The target is a DUF6776 family protein from an unclassified Nitrosomonas.

Target sequence: MNTQDGMDQEKFAYSYDPGTCRQTKKQKLCNQIGDLIQQLQISNTANENLAEQVKSLANENDHLMEKQVFFQHLIASNTKNGLSIYQFSLKETQTPGKYRYALTLIQGGERPNDFKGNLRFQVKLLQNNQSKIIPLTNKNATKDFPVNFKFFHRLEESFNVPPDTIVENLQVQIYKNNDNKAILTETVQPAL

Starting minibinder sequence: MSAEERMAAYLREMKRLAGRSPELRSMYEEFMRLLRFIAEDGIEVDEEKLAEFMERQLRLYAQ

All structures and outcomes described here come from computation, and none has been measured in an experiment.

What happens with F53V, in the binder's third helix?

The substitution is expected to reduce affinity sharply. In the parent sequence, meaning the best design so far, F53 rests against the target's L74, I75 and F151. With valine there, the calculation cannot place the binder reliably, so the new contacts are unknown. Valine is still hydrophobic, but it is probably too short to span this patch, and its branching near the backbone suits a helix less well. The starting design remains the parent sequence.

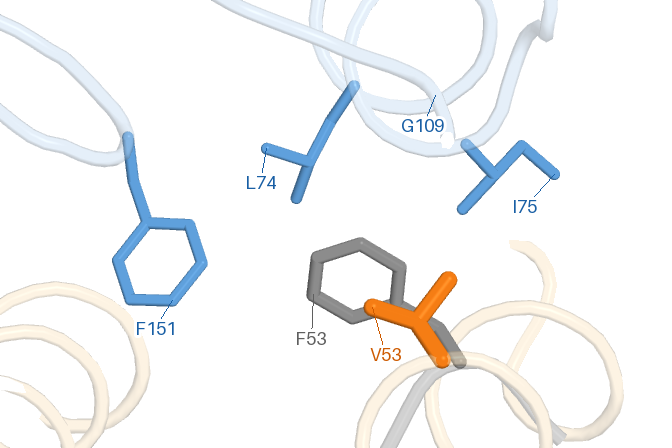
F53V laid onto the parent's pose near target L74, I75, G109 and F151, with the old side chain in gray, the new one in orange and target residues in blue. Throughout, dashed lines are the polar contacts of just the one model drawn; a bond that most other predictions lack is treated as absent in the text.

How does I38L, in the second helix, compare?

Predicted affinity is essentially unchanged. The binder's I38 only grazes the target's F70, whereas leucine, which branches farther from the backbone, settles against the ring. Elsewhere, binder E30 gains a hydrogen bond to the backbone of target K150, while binder E44 loses both its hydrogen bond and its packing with target Q68. These changes may offset one another. The substitution is not kept.

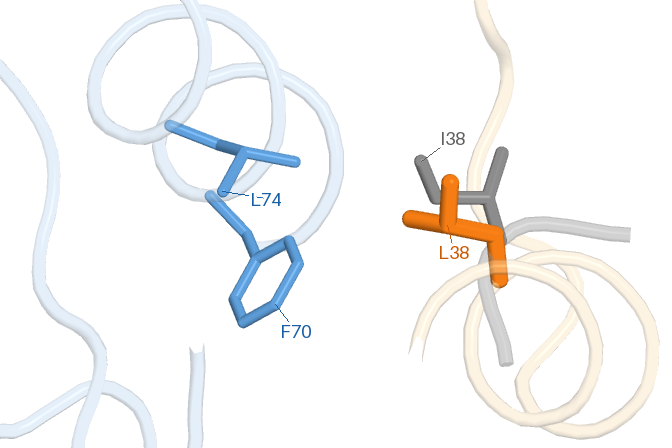
I38L beside the target's F70 and L74.

What does E44W do in the loop between the second and third helices?

This variant is predicted to bind much more weakly. The parent's E44 lies against target Q68 and hydrogen-bonds to it, while the tryptophan variant has no dependable bound arrangement. A large, rigid ring system may be hard to accommodate between this loop and the target's helix, though that is only an inference. Glutamate stays for now.

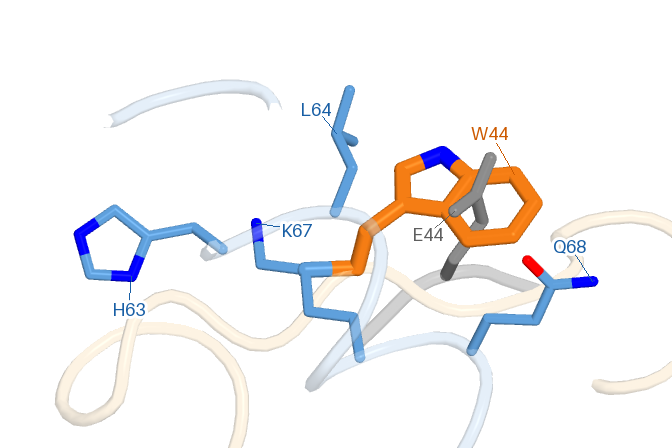
E44W with the target's H63, L64, K67 and Q68.

What about F31E and L50R together, in the second and third helices?

The pair is strongly disfavored by the calculation. In the parent sequence, F31 touches target F151 and L50 touches target F71; the variant's position on the target is too uncertain to interpret. Both substitutions put a charge where a nonpolar side chain met an aromatic ring, and shielding a charge from water is costly. Either or both could be responsible, and neither is kept.

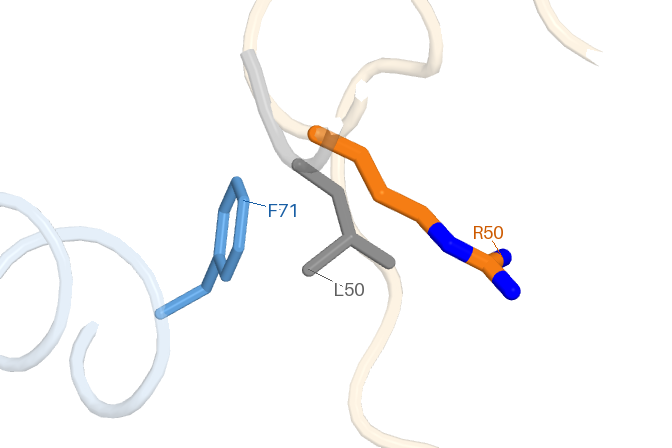
L50R laid onto the parent's pose next to the target's F71.

How does the loop respond to E44P?

The modelled interaction gets stronger. Proline gives up glutamate's hydrogen bond to target Q68, but keeps contact with that residue and also lies against target K67. Nearby, binder F37 now touches target T104, and binder D41 forms a hydrogen bond to target Y86. Proline restricts the backbone and may hold the loop in a shape that fits the target's helix. Taken with the tryptophan variant, this suggests that compact shape counts for more here than added surface. E44P becomes part of the parent sequence.

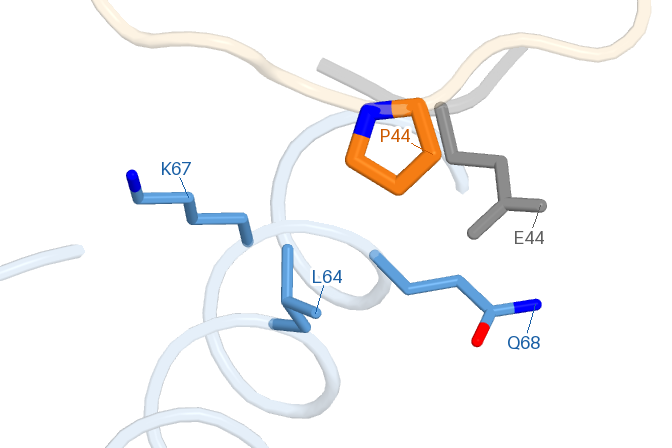
E44P alongside the target's L64, K67 and Q68.

What follows from F53L in the third helix?

A large drop in affinity is expected. The parent's contacts from F53 to target L74, I75 and F151 give way to a complex that cannot be modelled with confidence. Leucine is larger than valine and well suited to helices, so helix preference alone would not account for both results. The position seems to need the reach and flat face of an aromatic ring. F53 is retained.

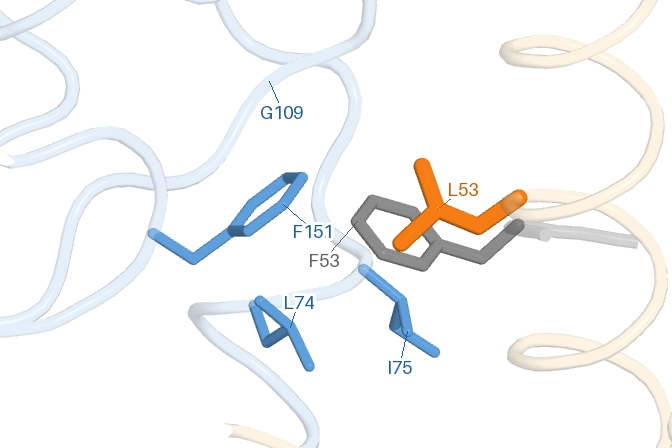
F53L laid onto the parent's pose among the target's L74, I75, G109 and F151.

And E30M, in the second helix?

The calculation disfavors it heavily. The parent's E30 lies along target K150 and F151, and with methionine no trustworthy placement emerges. Methionine has a similar length but lacks the carboxylate, which can accept hydrogen bonds from backbone amides and complement a nearby lysine. This loop of the target may therefore need a polar tip as well as a chain to lie against. The parent sequence keeps E30.

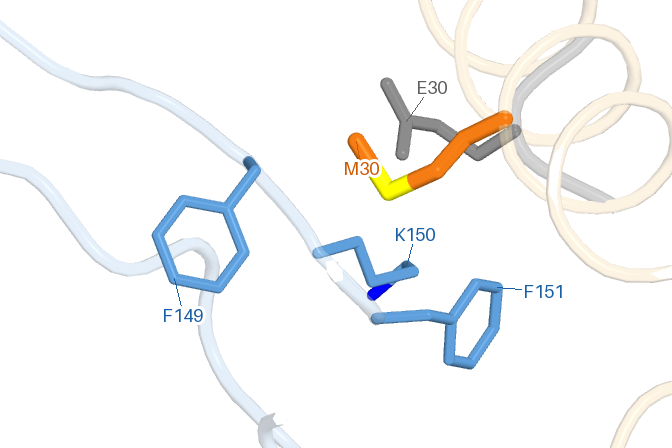
E30M laid onto the parent's pose by the target's F149, K150 and F151.

What is the effect of Q57K, in the third helix?

The modelled interaction gets far weaker. Binder Q57 sits against target F151, whereas the lysine variant leaves the binding arrangement in doubt. Lysine is longer, replaces a neutral amide with a positive charge, and would bring that charge into the neighborhood of target K150. Repulsion or the loss of the amide's fit could each play a part. The substitution is discarded.

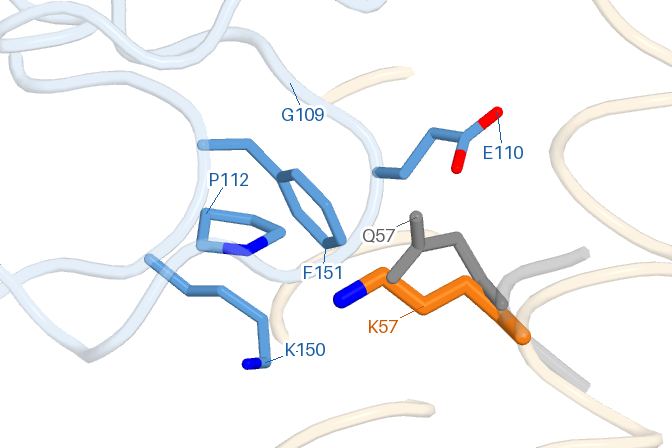
Q57K laid onto the parent's pose with the target's G109, E110, P112, K150 and F151.

How do R33E in the second helix and D46E in the loop fare together?

The variant is predicted to bind about as tightly as the parent sequence. Binder E33 still lies against target F152 but lacks arginine's hydrogen bond to that residue's backbone. Binder E46 makes fuller contact with target F71, which the shorter aspartate only brushed.

Binder E30 also gains contact with target F149 and hydrogen bonds to the backbone of target K150 and F151, while the links from binder F37 to target T104 and from binder D41 to target Y86 disappear. The R33 hydrogen bond appears dispensable in this setting, although one substitution could be masking the other's effect. Neither is carried forward.

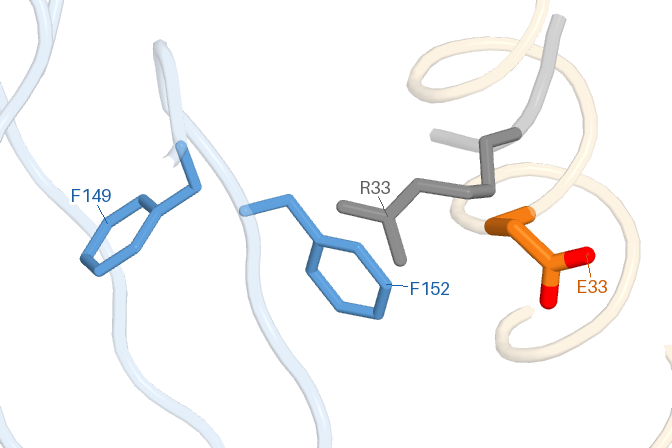
R33E next to the target's F149 and F152.

What comes of S26R with M32L, both in the second helix?

Together they are expected to enhance affinity. Binder S26 had no consistent contact with the target, but arginine is long enough to form a salt bridge with target D114 and to hydrogen-bond with target N148, including its backbone. Binder E30 also gains a hydrogen bond to the backbone of target K150. Position 32 makes no lasting target contact as either methionine or leucine.

The contacts make R26 the likelier contributor, but neither substitution is tested alone, and L32 could act through the binder's own fold. Both enter the parent sequence.

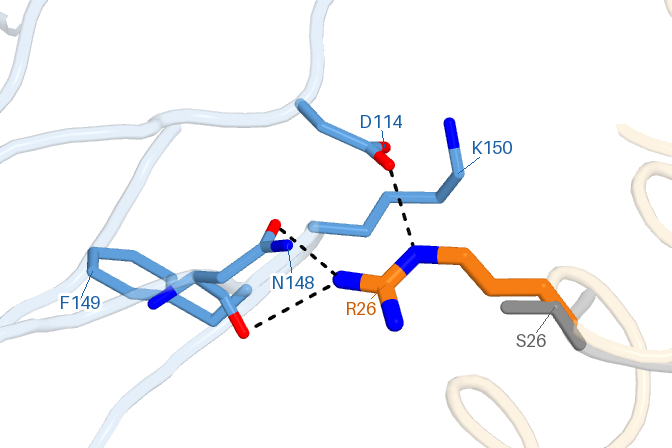
S26R with the target's D114, N148, F149 and K150.

What happens when E30D shortens a side chain in the second helix?

Predicted affinity falls steeply. The parent's E30 touches target K150 and F151 and hydrogen-bonds to the K150 backbone. Aspartate keeps only the F151 contact, and its negative charge ends up close to that of target D114. Binder M27 picks up contact with K150, but binder R33 loses its hydrogen bond to target F152, and binder F37 and P44 lose touch with target T104 and Q68, respectively.

Methionine offered length without charge, and aspartate offers charge without length. The position apparently needs both, so glutamate stays.

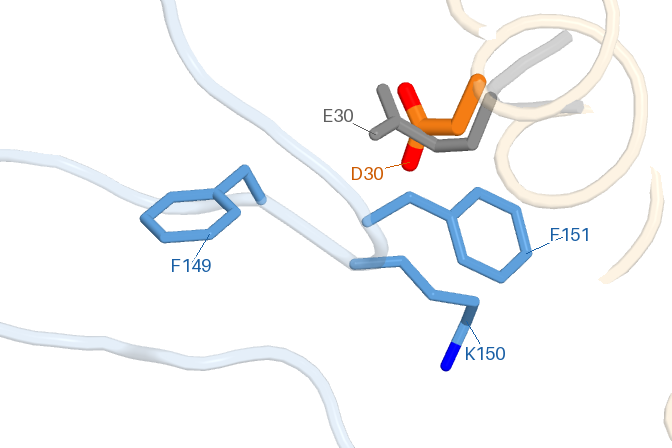
E30D beside the target's F149, K150 and F151.

Where does F37S, farther along the second helix, leave the design?

It is predicted to bind far more weakly. In the parent sequence, F37 nestles among target F70, Y86, T104 and F152; with serine, the calculation finds no convincing way to seat the binder. A small polar side chain would probably leave this largely aromatic patch unfilled, and serine is also a modest helix former. The substitution is dropped.

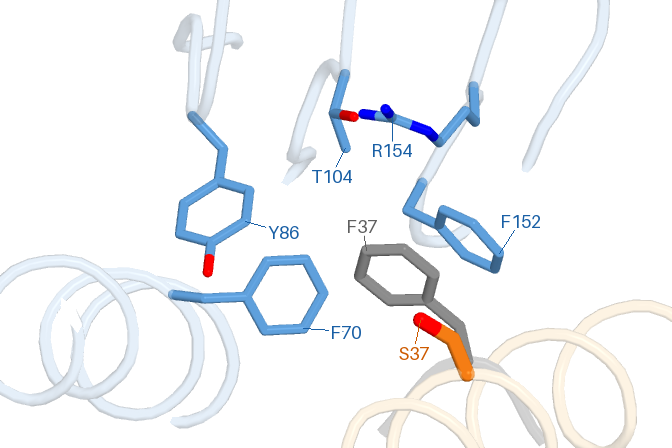
F37S laid onto the parent's pose with the target's F70, Y86, T104, F152 and R154.

What does D41E do at the end of the second helix?

It is favored by the calculation. Binder residue 41 keeps the hydrogen bond from its backbone to target K67 but loses the one to target Y86. Binder F37 no longer touches Y86 or target T104, and binder L60 loses contact with target R111, while binder Y61 gains a hydrogen bond to the backbone of target P112.

These contacts do not clearly explain the result. Glutamate generally suits a helix better than aspartate, which may help. D41E joins the parent sequence.

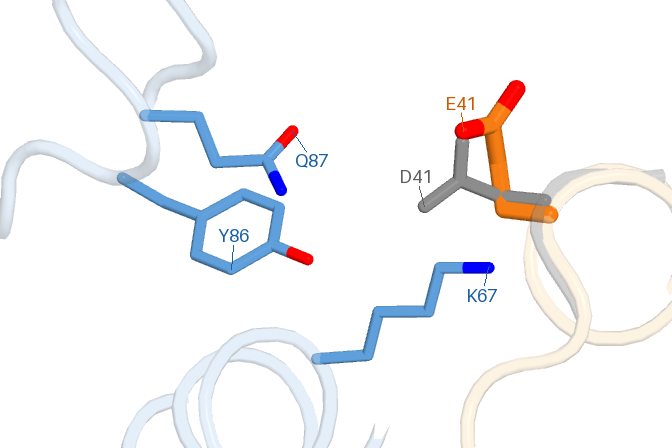
D41E near the target's K67, Y86 and Q87.

What about the charge reversal E4K in the first helix?

The modelled interaction is about as strong as before. Neither side chain makes a consistent contact with the target, which fits a position away from the interface. The hydrogen bond from binder Y61 to the backbone of target P112 disappears, suggesting that this bond is not essential. The parent sequence is left as it is.

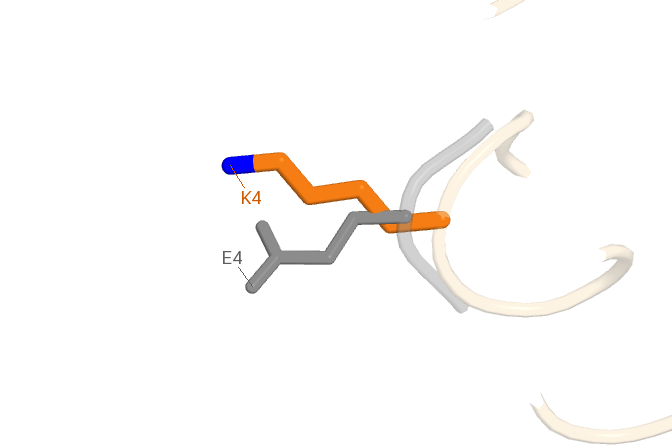
E4K, with no target residue near enough to be drawn.

How does Q57M play out in the third helix?

It is expected to reduce affinity greatly. Methionine touches target F151 just as glutamine did, but the binder shifts on the target. Binder R33 loses its hydrogen bond to the backbone of target F152, and binder Y61 loses one to target K150. In exchange, binder M27 meets K150, while binder E30 touches target F149 and hydrogen-bonds to the F151 backbone.

Since uncharged methionine is disfavored along with lysine, charge repulsion cannot be the whole explanation at this position. Glutamine's size and neutral polar amide may help seat the helix. Q57 stays.

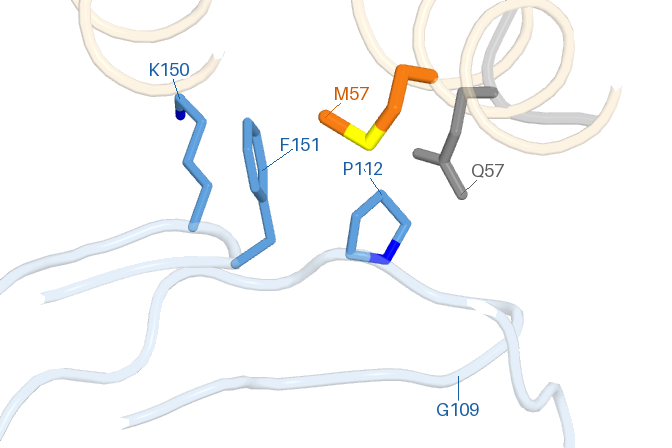
Q57M with the target's G109, P112, K150 and F151.

What is the result of L60A, near the end of the third helix?

No appreciable change in affinity is predicted. In the current parent sequence L60 has no persistent target contact, while the smaller alanine touches target R111. That contact at the margin seems to add little, and leucine's bulk does not appear necessary either. The substitution is not adopted.

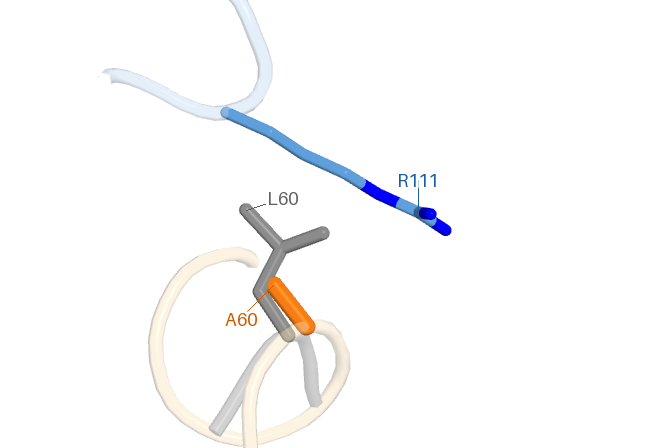
L60A next to the target's R111.

What happens when R33S in the second helix is combined with Q57M in the third?

The calculation disfavors this variant by a wide margin. Binder S33 still touches target F152 but lacks arginine's hydrogen bond to its backbone, and binder M57 remains against target F151. Binder E30 gains contact with target F149 and hydrogen bonds to the backbone of F151 and F152, while the salt bridge between binder R26 and target D114 is lost.

Q57M alone already causes a large predicted loss, so this result says little about R33S except that it does not rescue the variant. Neither substitution is kept.

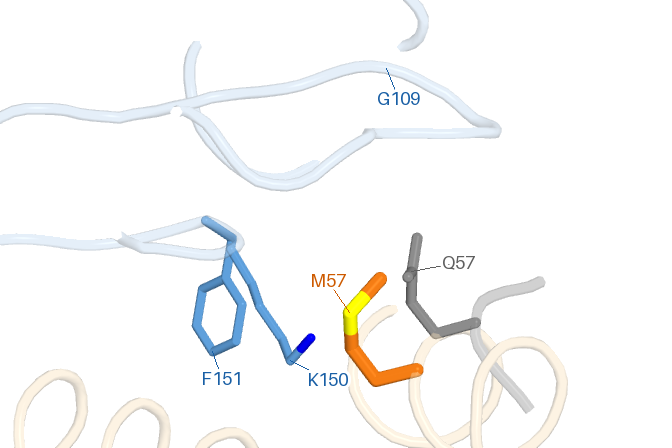
Q57M, from the variant that also carries R33S, with the target's G109, K150 and F151.

Which design comes out best overall?

It is the one carrying S26R, M32L, D41E and E44P. It is predicted to bind much more tightly than the starting design, and its interface is modelled with confidence.

Final sequence: MSAEERMAAYLREMKRLAGRSPELRRMYEEFLRLLRFIAEEGIPVDEEKLAEFMERQLRLYAQ

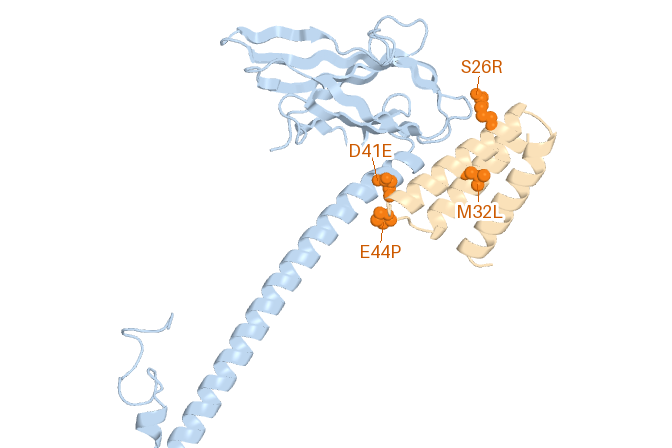
The final complex, with the target in pale blue, the binder in pale orange and the side chains that differ from the start as orange spheres.

What does this target want from a binder?

The predictions favor a hydrophobic face that covers the target's F70, F71, L74, I75, F151 and F152. Phenylalanines at binder positions 37 and 53 appear central: serine at 37 and valine or leucine at 53 are all strongly disfavored. Binder F31, L34, I38, I43, V45 and L50 complete this face, and charging positions 31 and 50 together is best avoided.

Around the target's K150 and F151, the predictions favor precise polar side chains: glutamate at binder position 30 over methionine or aspartate, and glutamine at 57 over lysine or methionine. Arginine at binder position 26 reaches the target's D114 and is favored, at least together with L32. Near the target's K67 and Q68, the preferred binder residues are glutamate at 41 and a compact proline at 44, where tryptophan should be avoided. Binder positions 4 and 60 tolerate the substitutions tried, as does 38 with leucine, without any predicted gain in affinity.